# Designing a minibinder against a Nocardia WXG100 protein

The target is a WXG100 family type VII secretion target from Nocardia.

Target sequence: MTKDFSLDLNKMATASAAWQETSRDLDTAARSTRSIAESHGDINWSVFNDTWQAQKTAAQWLRDRLGEGSREATSISNVLTHVATVFQEKDQNFANVLIKLQEGQ

Starting binder: MLKEYRELLEKALERFKEISQFMSKTYKKLMKKVDKTDDKDGKKPVKKLIKKEFKDIVRKMDKARKRLEELKEDYEEEE

Computed backbone of the complex, before any changes:
Amino acid sequence: MTKDFSLDLNKMATASAAWQETSRDLDTAARSTRSIAESHGDINWSVFNDTWQAQKTAAQWLRDRLGEGSREATSISNVLTHVATVFQEKDQNFANVLIKLQEGQ
Amino acid sequence: MLKEYRELLEKALERFKEISQFMSKTYKKLMKKVDKTDDKDGKKPVKKLIKKEFKDIVRKMDKARKRLEELKEDYEEEE
Repeated sequence: MTKDFSLDLNKMATASAAWQETSRDLDTAARSTRSIAESHGDINWSVFNDTWQAQKTAAQWLRDRLGEGSREATSISNVLTHVATVFQEKDQNFANVLIKLQEGQ
Repeated sequence: MLKEYRELLEKALERFKEISQFMSKTYKKLMKKVDKTDDKDGKKPVKKLIKKEFKDIVRKMDKARKRLEELKEDYEEEE
């Protein structure tokens, strides 16, 4: 019981950090969609208007989906951290779990 | 808890698949639209821009996808 409990806490801490990193990567990708949607001064958009409109539509879809994924990943990270914190109050290996969570953030 | 976490992880990987498929389809669509435009001098810069922007997003998403696949492998070792 206690040994399995401590192993689960270490896995939860590692997973929480990985989901937070995933959230950051998705947020970064979502922010990059801005360049897709922005006008570029060396392009004649009156000639490429059809392409420009399709590009803007795609950028909005991507930004929304990547942003949703980022928020979902953060929510999962927060749940894992909360669960790990609750179990630490019952586990005398408290310091080891906290060190891993701090290192992952 | 473990079953719920597994379902969330698999759902996240499916989201990556959906976004990747959309990007591939959209990239082909955009390149086709550029090729149909009657402006020889403008095609190359526009294609280069689209390629650079999509490649940047793919790179960032691939970092996240690889991390989630590692989490999936670690979880499956516990079962």

All structures and outcomes here are computed predictions, not measurements.

1. How is binding affected by changing the binder's F to P at position 16, F to W at 54 and D to F at 56? Very negatively, in the prediction, and the mutant cannot be placed reliably. Binder F16 rests against target L26 and binder F54 against target I36, while position 56 only grazes the target. Proline probably disrupts the first helix, though the changes are not tested separately. The starting binder remains the parent sequence.

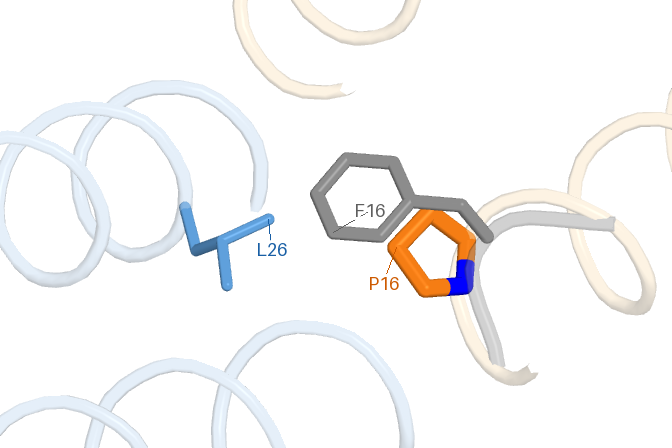
F to P at 16 near target L26, overlaid on the earlier pose, with the old side chain gray, the new orange and target residues blue. Here and below, any dashes link polar atoms that lie close in one sampled model; the text goes by what most predictions agree on, which may be fewer bonds.

2. Would R to L at position 15, F to Y at 22, K to R at 63 and E to D at 78 compromise the binder's hold? Unlikely; the predicted hold stays about the same. Binder Y22 keeps the aromatic contact with target A58, W61 and L62, and binder R63 still pairs with target D25. Position 15 loses its salt bridges to target E68 and E72, and position 78 its bridge to target K11. A new bridge from binder E18 to target R65 may compensate. The parent sequence stays.

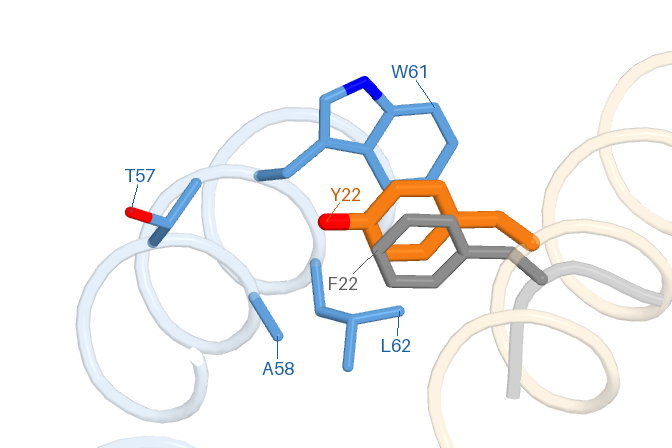
F to Y at 22 beside target A58, W61 and L62.

3. Do M to K at position 1, I to L at 19 and L to A at 68 damage the interface? Yes, predicted binding suffers. Binder K1 gains contact with target H82 and V83, but position 19 trades target W61 and R65 for L66. In the second helix, the small alanine at 68 keeps target W19 but loses T22. Looser hydrophobic packing may explain the decline, and the mutant is dropped.

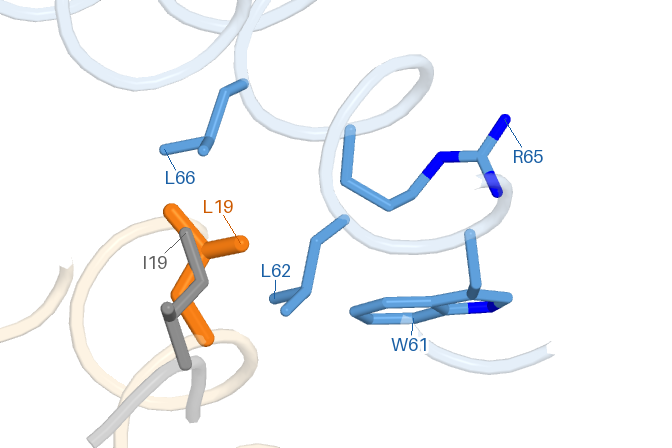
I to L at 19 among target W61, L62, R65 and L66.

4. Does the mutant with K to F at position 33, G to Q at 42, D to T at 56 and D to V at 74 retain less affinity than the parent sequence? Yes, much less is predicted. Binder F33 still touches target D50 but has no charge to pair with it, and binder K60 loses its hydrogen bond to target S32. New contacts from binder Q42 and V74 apparently fail to compensate. Nothing carries forward.

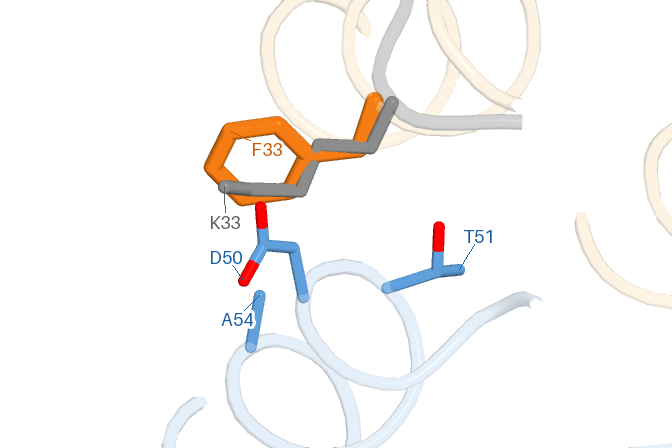
K to F at 33 beside target D50, T51 and A54.

5. Would Y to Q at position 5, L to F at 13, P to K at 45 and K to R at 63 leave the binder binding any differently? Yes, more strongly in the model. Binder Q5 gives up target W19 but keeps L80, while binder R63 preserves the bridge to target D25. Positions 13 and 45 have little or no contact, so the interface does not explain the gain. Removing proline may steady the second helix. This mutant becomes the parent sequence.

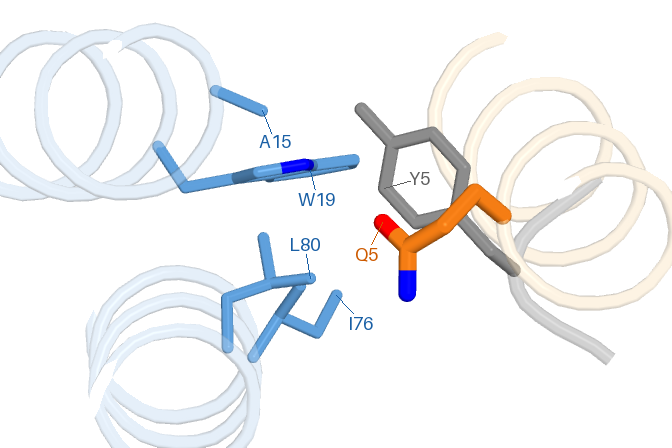
Y to Q at 5 near target W19, I76 and L80.

6. How is binding affected by F to Y at position 22, L to I at 30 and E to D at 78? It isn't, really, according to the prediction. Each change preserves the side chain's character: binder Y22 meets the same target patch, binder I30 stays against target A54 and Q55, and binder D78 bridges to target K11. The parent sequence is kept.

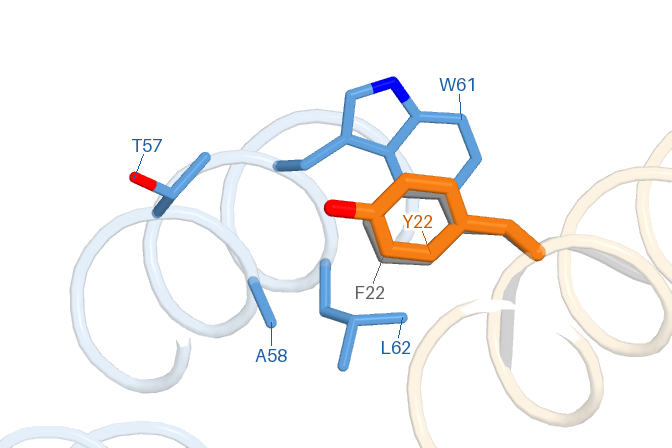
F to Y at 22 with target T57, A58, W61 and L62.

7. Would V to A at position 46, R to D at 63 and A to L at 64 compromise the hold? Yes, severely in the prediction, with no dependable pose. Aspartate at 63 would probably repel target D25. Leucine may crowd target T22 and L26, where binder A64 fits, and alanine at 46 offers target I43 and F48 less surface. The mutant is discarded.

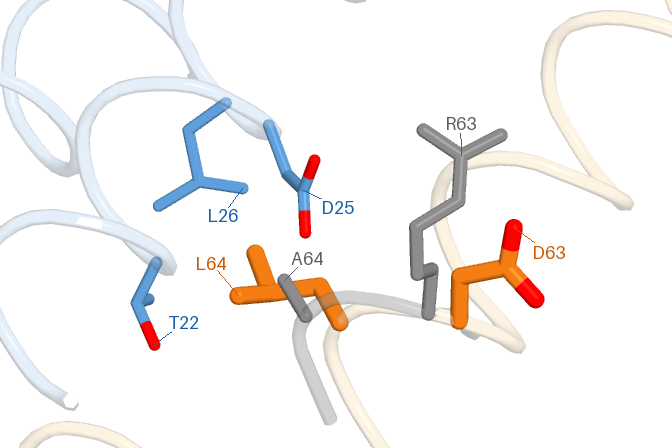
A to L at 64 and R to D at 63, overlaid on the earlier pose near target T22, D25 and L26.

8. Do Q to K at position 5, L to V at 8 and M to S at 23 damage the interface? Yes, predicted binding suffers badly. Along the first helix, binder K5 leaves target L80 and binder S23 scarcely reaches target L62, although binder V8 keeps target I76 and adds W19. Lost nonpolar contact is a plausible cause. The parent sequence stands.

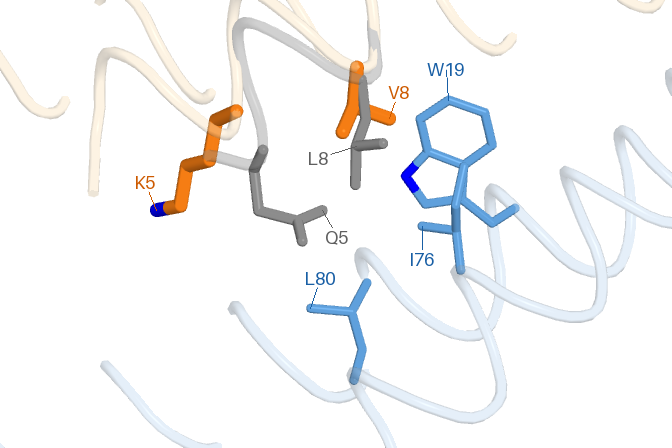
L to V at 8 and Q to K at 5 near target W19, I76 and L80.

9. Does the mutant with L to F at position 8, R to K at 15 and R to S at 67 retain less affinity? Yes, far less is predicted, and its placement is uncertain. Serine is uncharged and too short to replace binder R67's bridge to target D25, and phenylalanine may crowd target I76. Position 15 is a weaker suspect, having tolerated leucine in mutant 2. None is adopted.

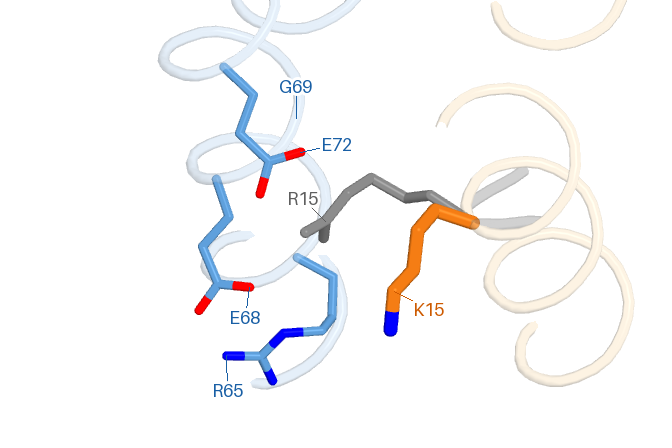
R to K at 15, overlaid on the earlier pose near target R65, E68 and E72.

10. Would T to Q at position 26, T to W at 37, M to I at 61 and R to H at 67 alter binding? Yes, it is predicted to be much weaker, without a trustworthy pose. Mostly neutral histidine probably cannot sustain the bridge to target D25. The changes may also disturb the binder loop against target V47 and F48, or binder M61's fit against target L66. The parent sequence remains.

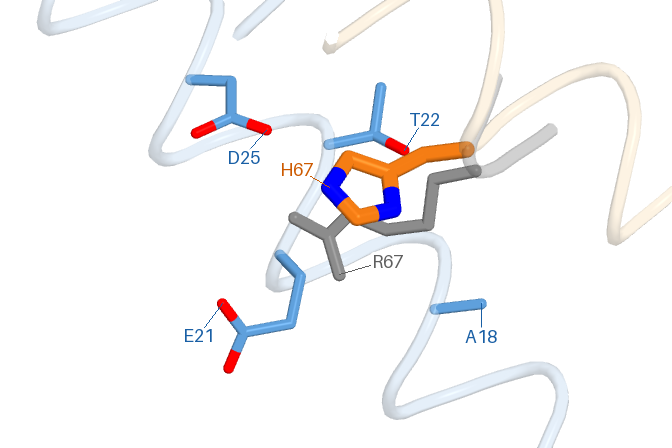
R to H at 67, overlaid on the earlier pose near target A18, E21, T22 and D25.

11. How is binding affected by E to M at position 53, K to R at 55 and K to N at 60? Positively, in the model. Binder M53 trades hydrogen bonds to target S35 and H40 for packing against T33 and I36, which may suit a flexible nonpolar chain. Binder N60 keeps target T28 and A29 but loses the bond to S32, and position 55 makes no lasting contact. All three changes enter the new parent sequence, with the credit undivided.

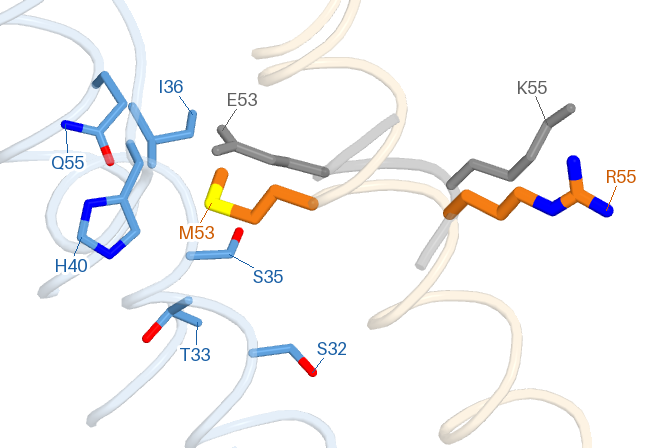
E to M at 53 and K to R at 55 near target T33, S35, I36 and H40.

12. Would K to R at position 33, R to H at 63 and E to Y at 78 compromise the hold? Unlikely; the computed hold is about the same. Each position loses its salt bridge but keeps its partner: binder R33 hydrogen bonds to target D50's backbone, binder H63 bonds to target D25, and binder Y78 leans on target K11. Binder D74 now bridges to that lysine, perhaps compensating. The parent sequence is unchanged.

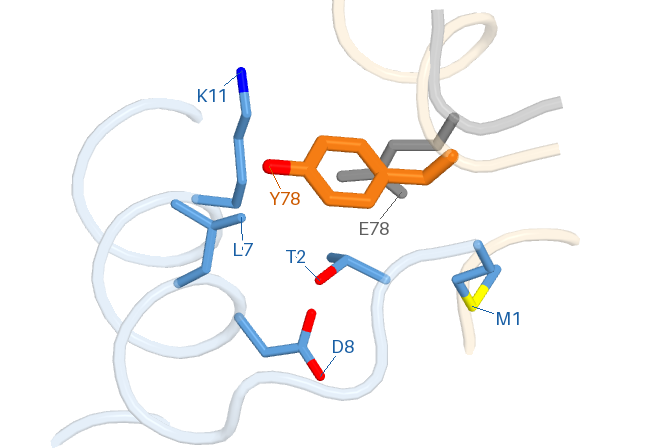
E to Y at 78 near target D8 and K11.

13. Do L to A at position 9, M to Q at 23 and M to S at 61 damage the interface? Yes, predicted binding suffers greatly. Binder A9 still touches target W19, but binder Q23 only brushes target L62 and binder S61 loses target L66. These leucines probably need nonpolar partners. The mutant is set aside.

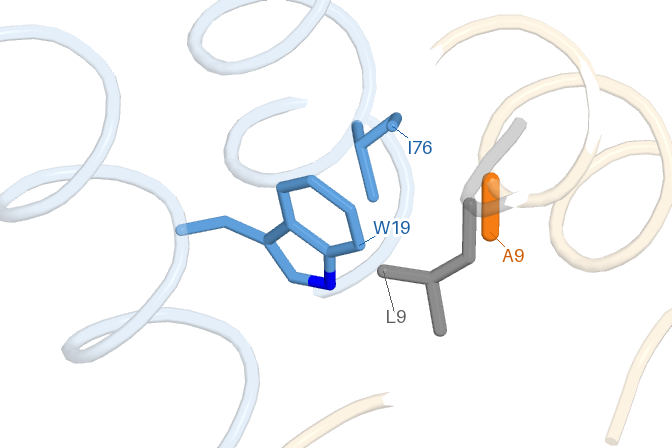
L to A at 9 near target W19 and I76, with the old binder overlaid on the new pose.

14. Does the mutant with R to V at position 15, K to R at 33, V to M at 34 and D to E at 39 retain less affinity? Yes, far less in the prediction. Positions 15 and 33 lose salt bridges, but earlier mutants tolerated those losses. Binder M34 adds target F48, while binder E39 shifts from target F48 to V47. The fit near the loop may suffer, though the contacts give no clear cause. Nothing is kept.

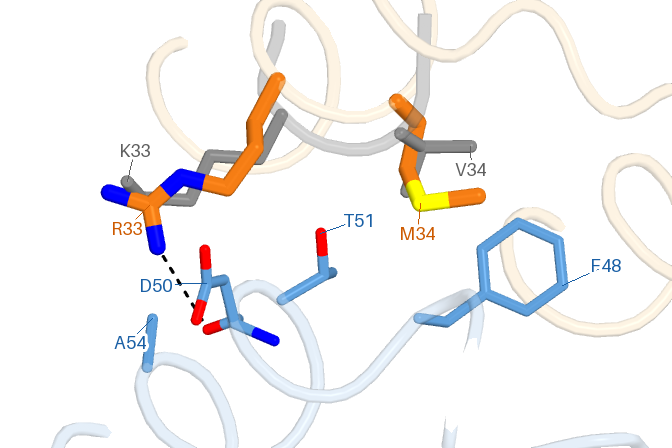
K to R at 33 and V to M at 34 near target F48, D50 and T51.

15. Would E to L at position 18, K to M at 33, D to V at 39 and A to L at 64 alter binding? Yes, it is modelled as far weaker, with no reliable placement. The changes strip charges from beside target W61, D50 and F48. Leucine at 64 also appears in mutant 7, strengthening the suspicion of crowding at target T22. The parent sequence stays.

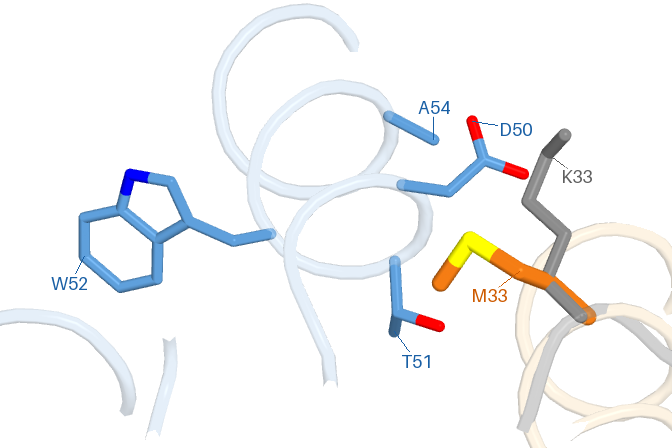
K to M at 33, overlaid on the earlier pose near target D50, T51 and A54.

16. How is binding affected by L to I at position 9, R to L at 15, F to Y at 22 and M to R at 53? Negatively, by prediction. The changes at 15 and 22 are tolerated in mutant 2, and binder I9 keeps target W19. Binder R53 hydrogen bonds to target S35, I36 and Q55 but loses T33, suggesting that polar bonds do not replace methionine's packing. The mutant is dropped.

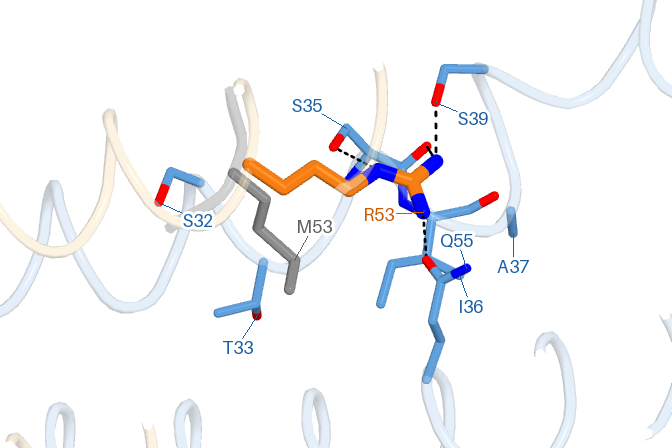
M to R at 53 among target T33, S35, I36 and Q55.

17. Would M to E at position 1, L to H at 30, V to F at 46 and R to Y at 67 compromise the hold? Yes, the predicted loss is large. Binder E1 leaves target M12 and V83, and binder Y67 cannot bridge to target D25. Binder H30 bonds to target Q55, and bulky binder F46 trades target I43 for T51 and W52, apparently without making up the loss. The parent sequence stands.

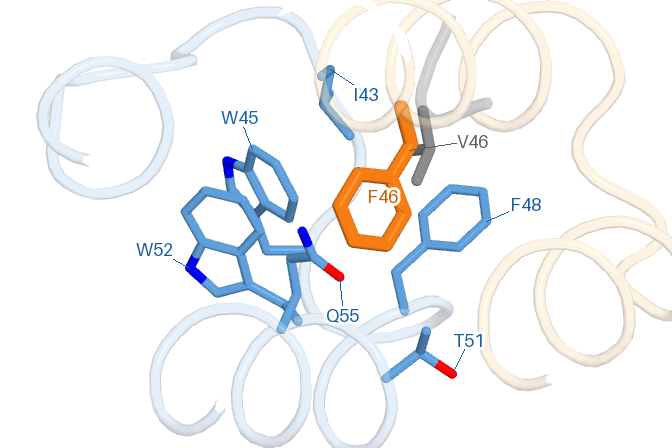
V to F at 46 among target I43, W45, F48 and W52.

18. Do F to Q at position 22, M to T at 53 and D to L at 56 damage the interface? Yes, predicted binding suffers heavily. Without its ring, position 22 keeps target W61 but loses A58 and L62. Binder T53 bonds to target S35 but loses T33, and position 56 remains marginal. Reduced hydrophobic coverage is the likely cause, and the changes are rejected.

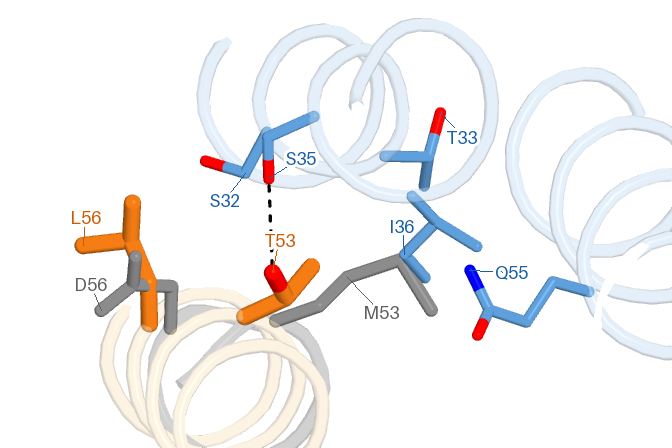
M to T at 53 and D to L at 56 near target S32, T33, S35 and I36.

The best design is mutant 11, which includes the changes of mutant 5 and is predicted to bind far better than the start, with a confidently modelled interface.

Final binder: MLKEQRELLEKAFERFKEISQFMSKTYKKLMKKVDKTDDKDGKKKVKKLIKKMFRDIVRNMDRARKRLEELKEDYEEEE

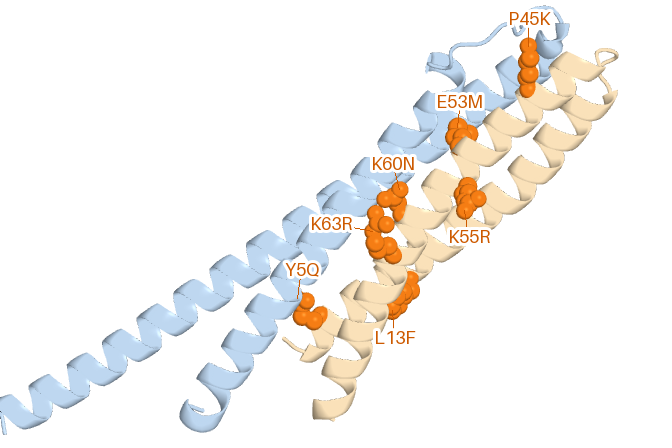
The final complex, with the target pale blue, the binder pale orange and changed side chains as orange spheres.

The predictions favor nonpolar contact along both binder helices, although grouped changes leave each position's role inferred. Target W19 suits leucines at binder positions 9 and 68, and target A58, W61 and L62 suit phenylalanine or tyrosine at 22. Methionines at 23, 61 and 53 cover target L62, L66 and I36, respectively, and valine at 46 fits against target I43 and F48. Target D25 favors arginine at 67 and a positive or hydrogen-bonding partner at 63. The salt bridges from 15, 33 and 78 appear more negotiable. The predictions argue against proline within a helix, bulk at 64, an acid at 63, and small or polar replacements at the hydrophobic contacts.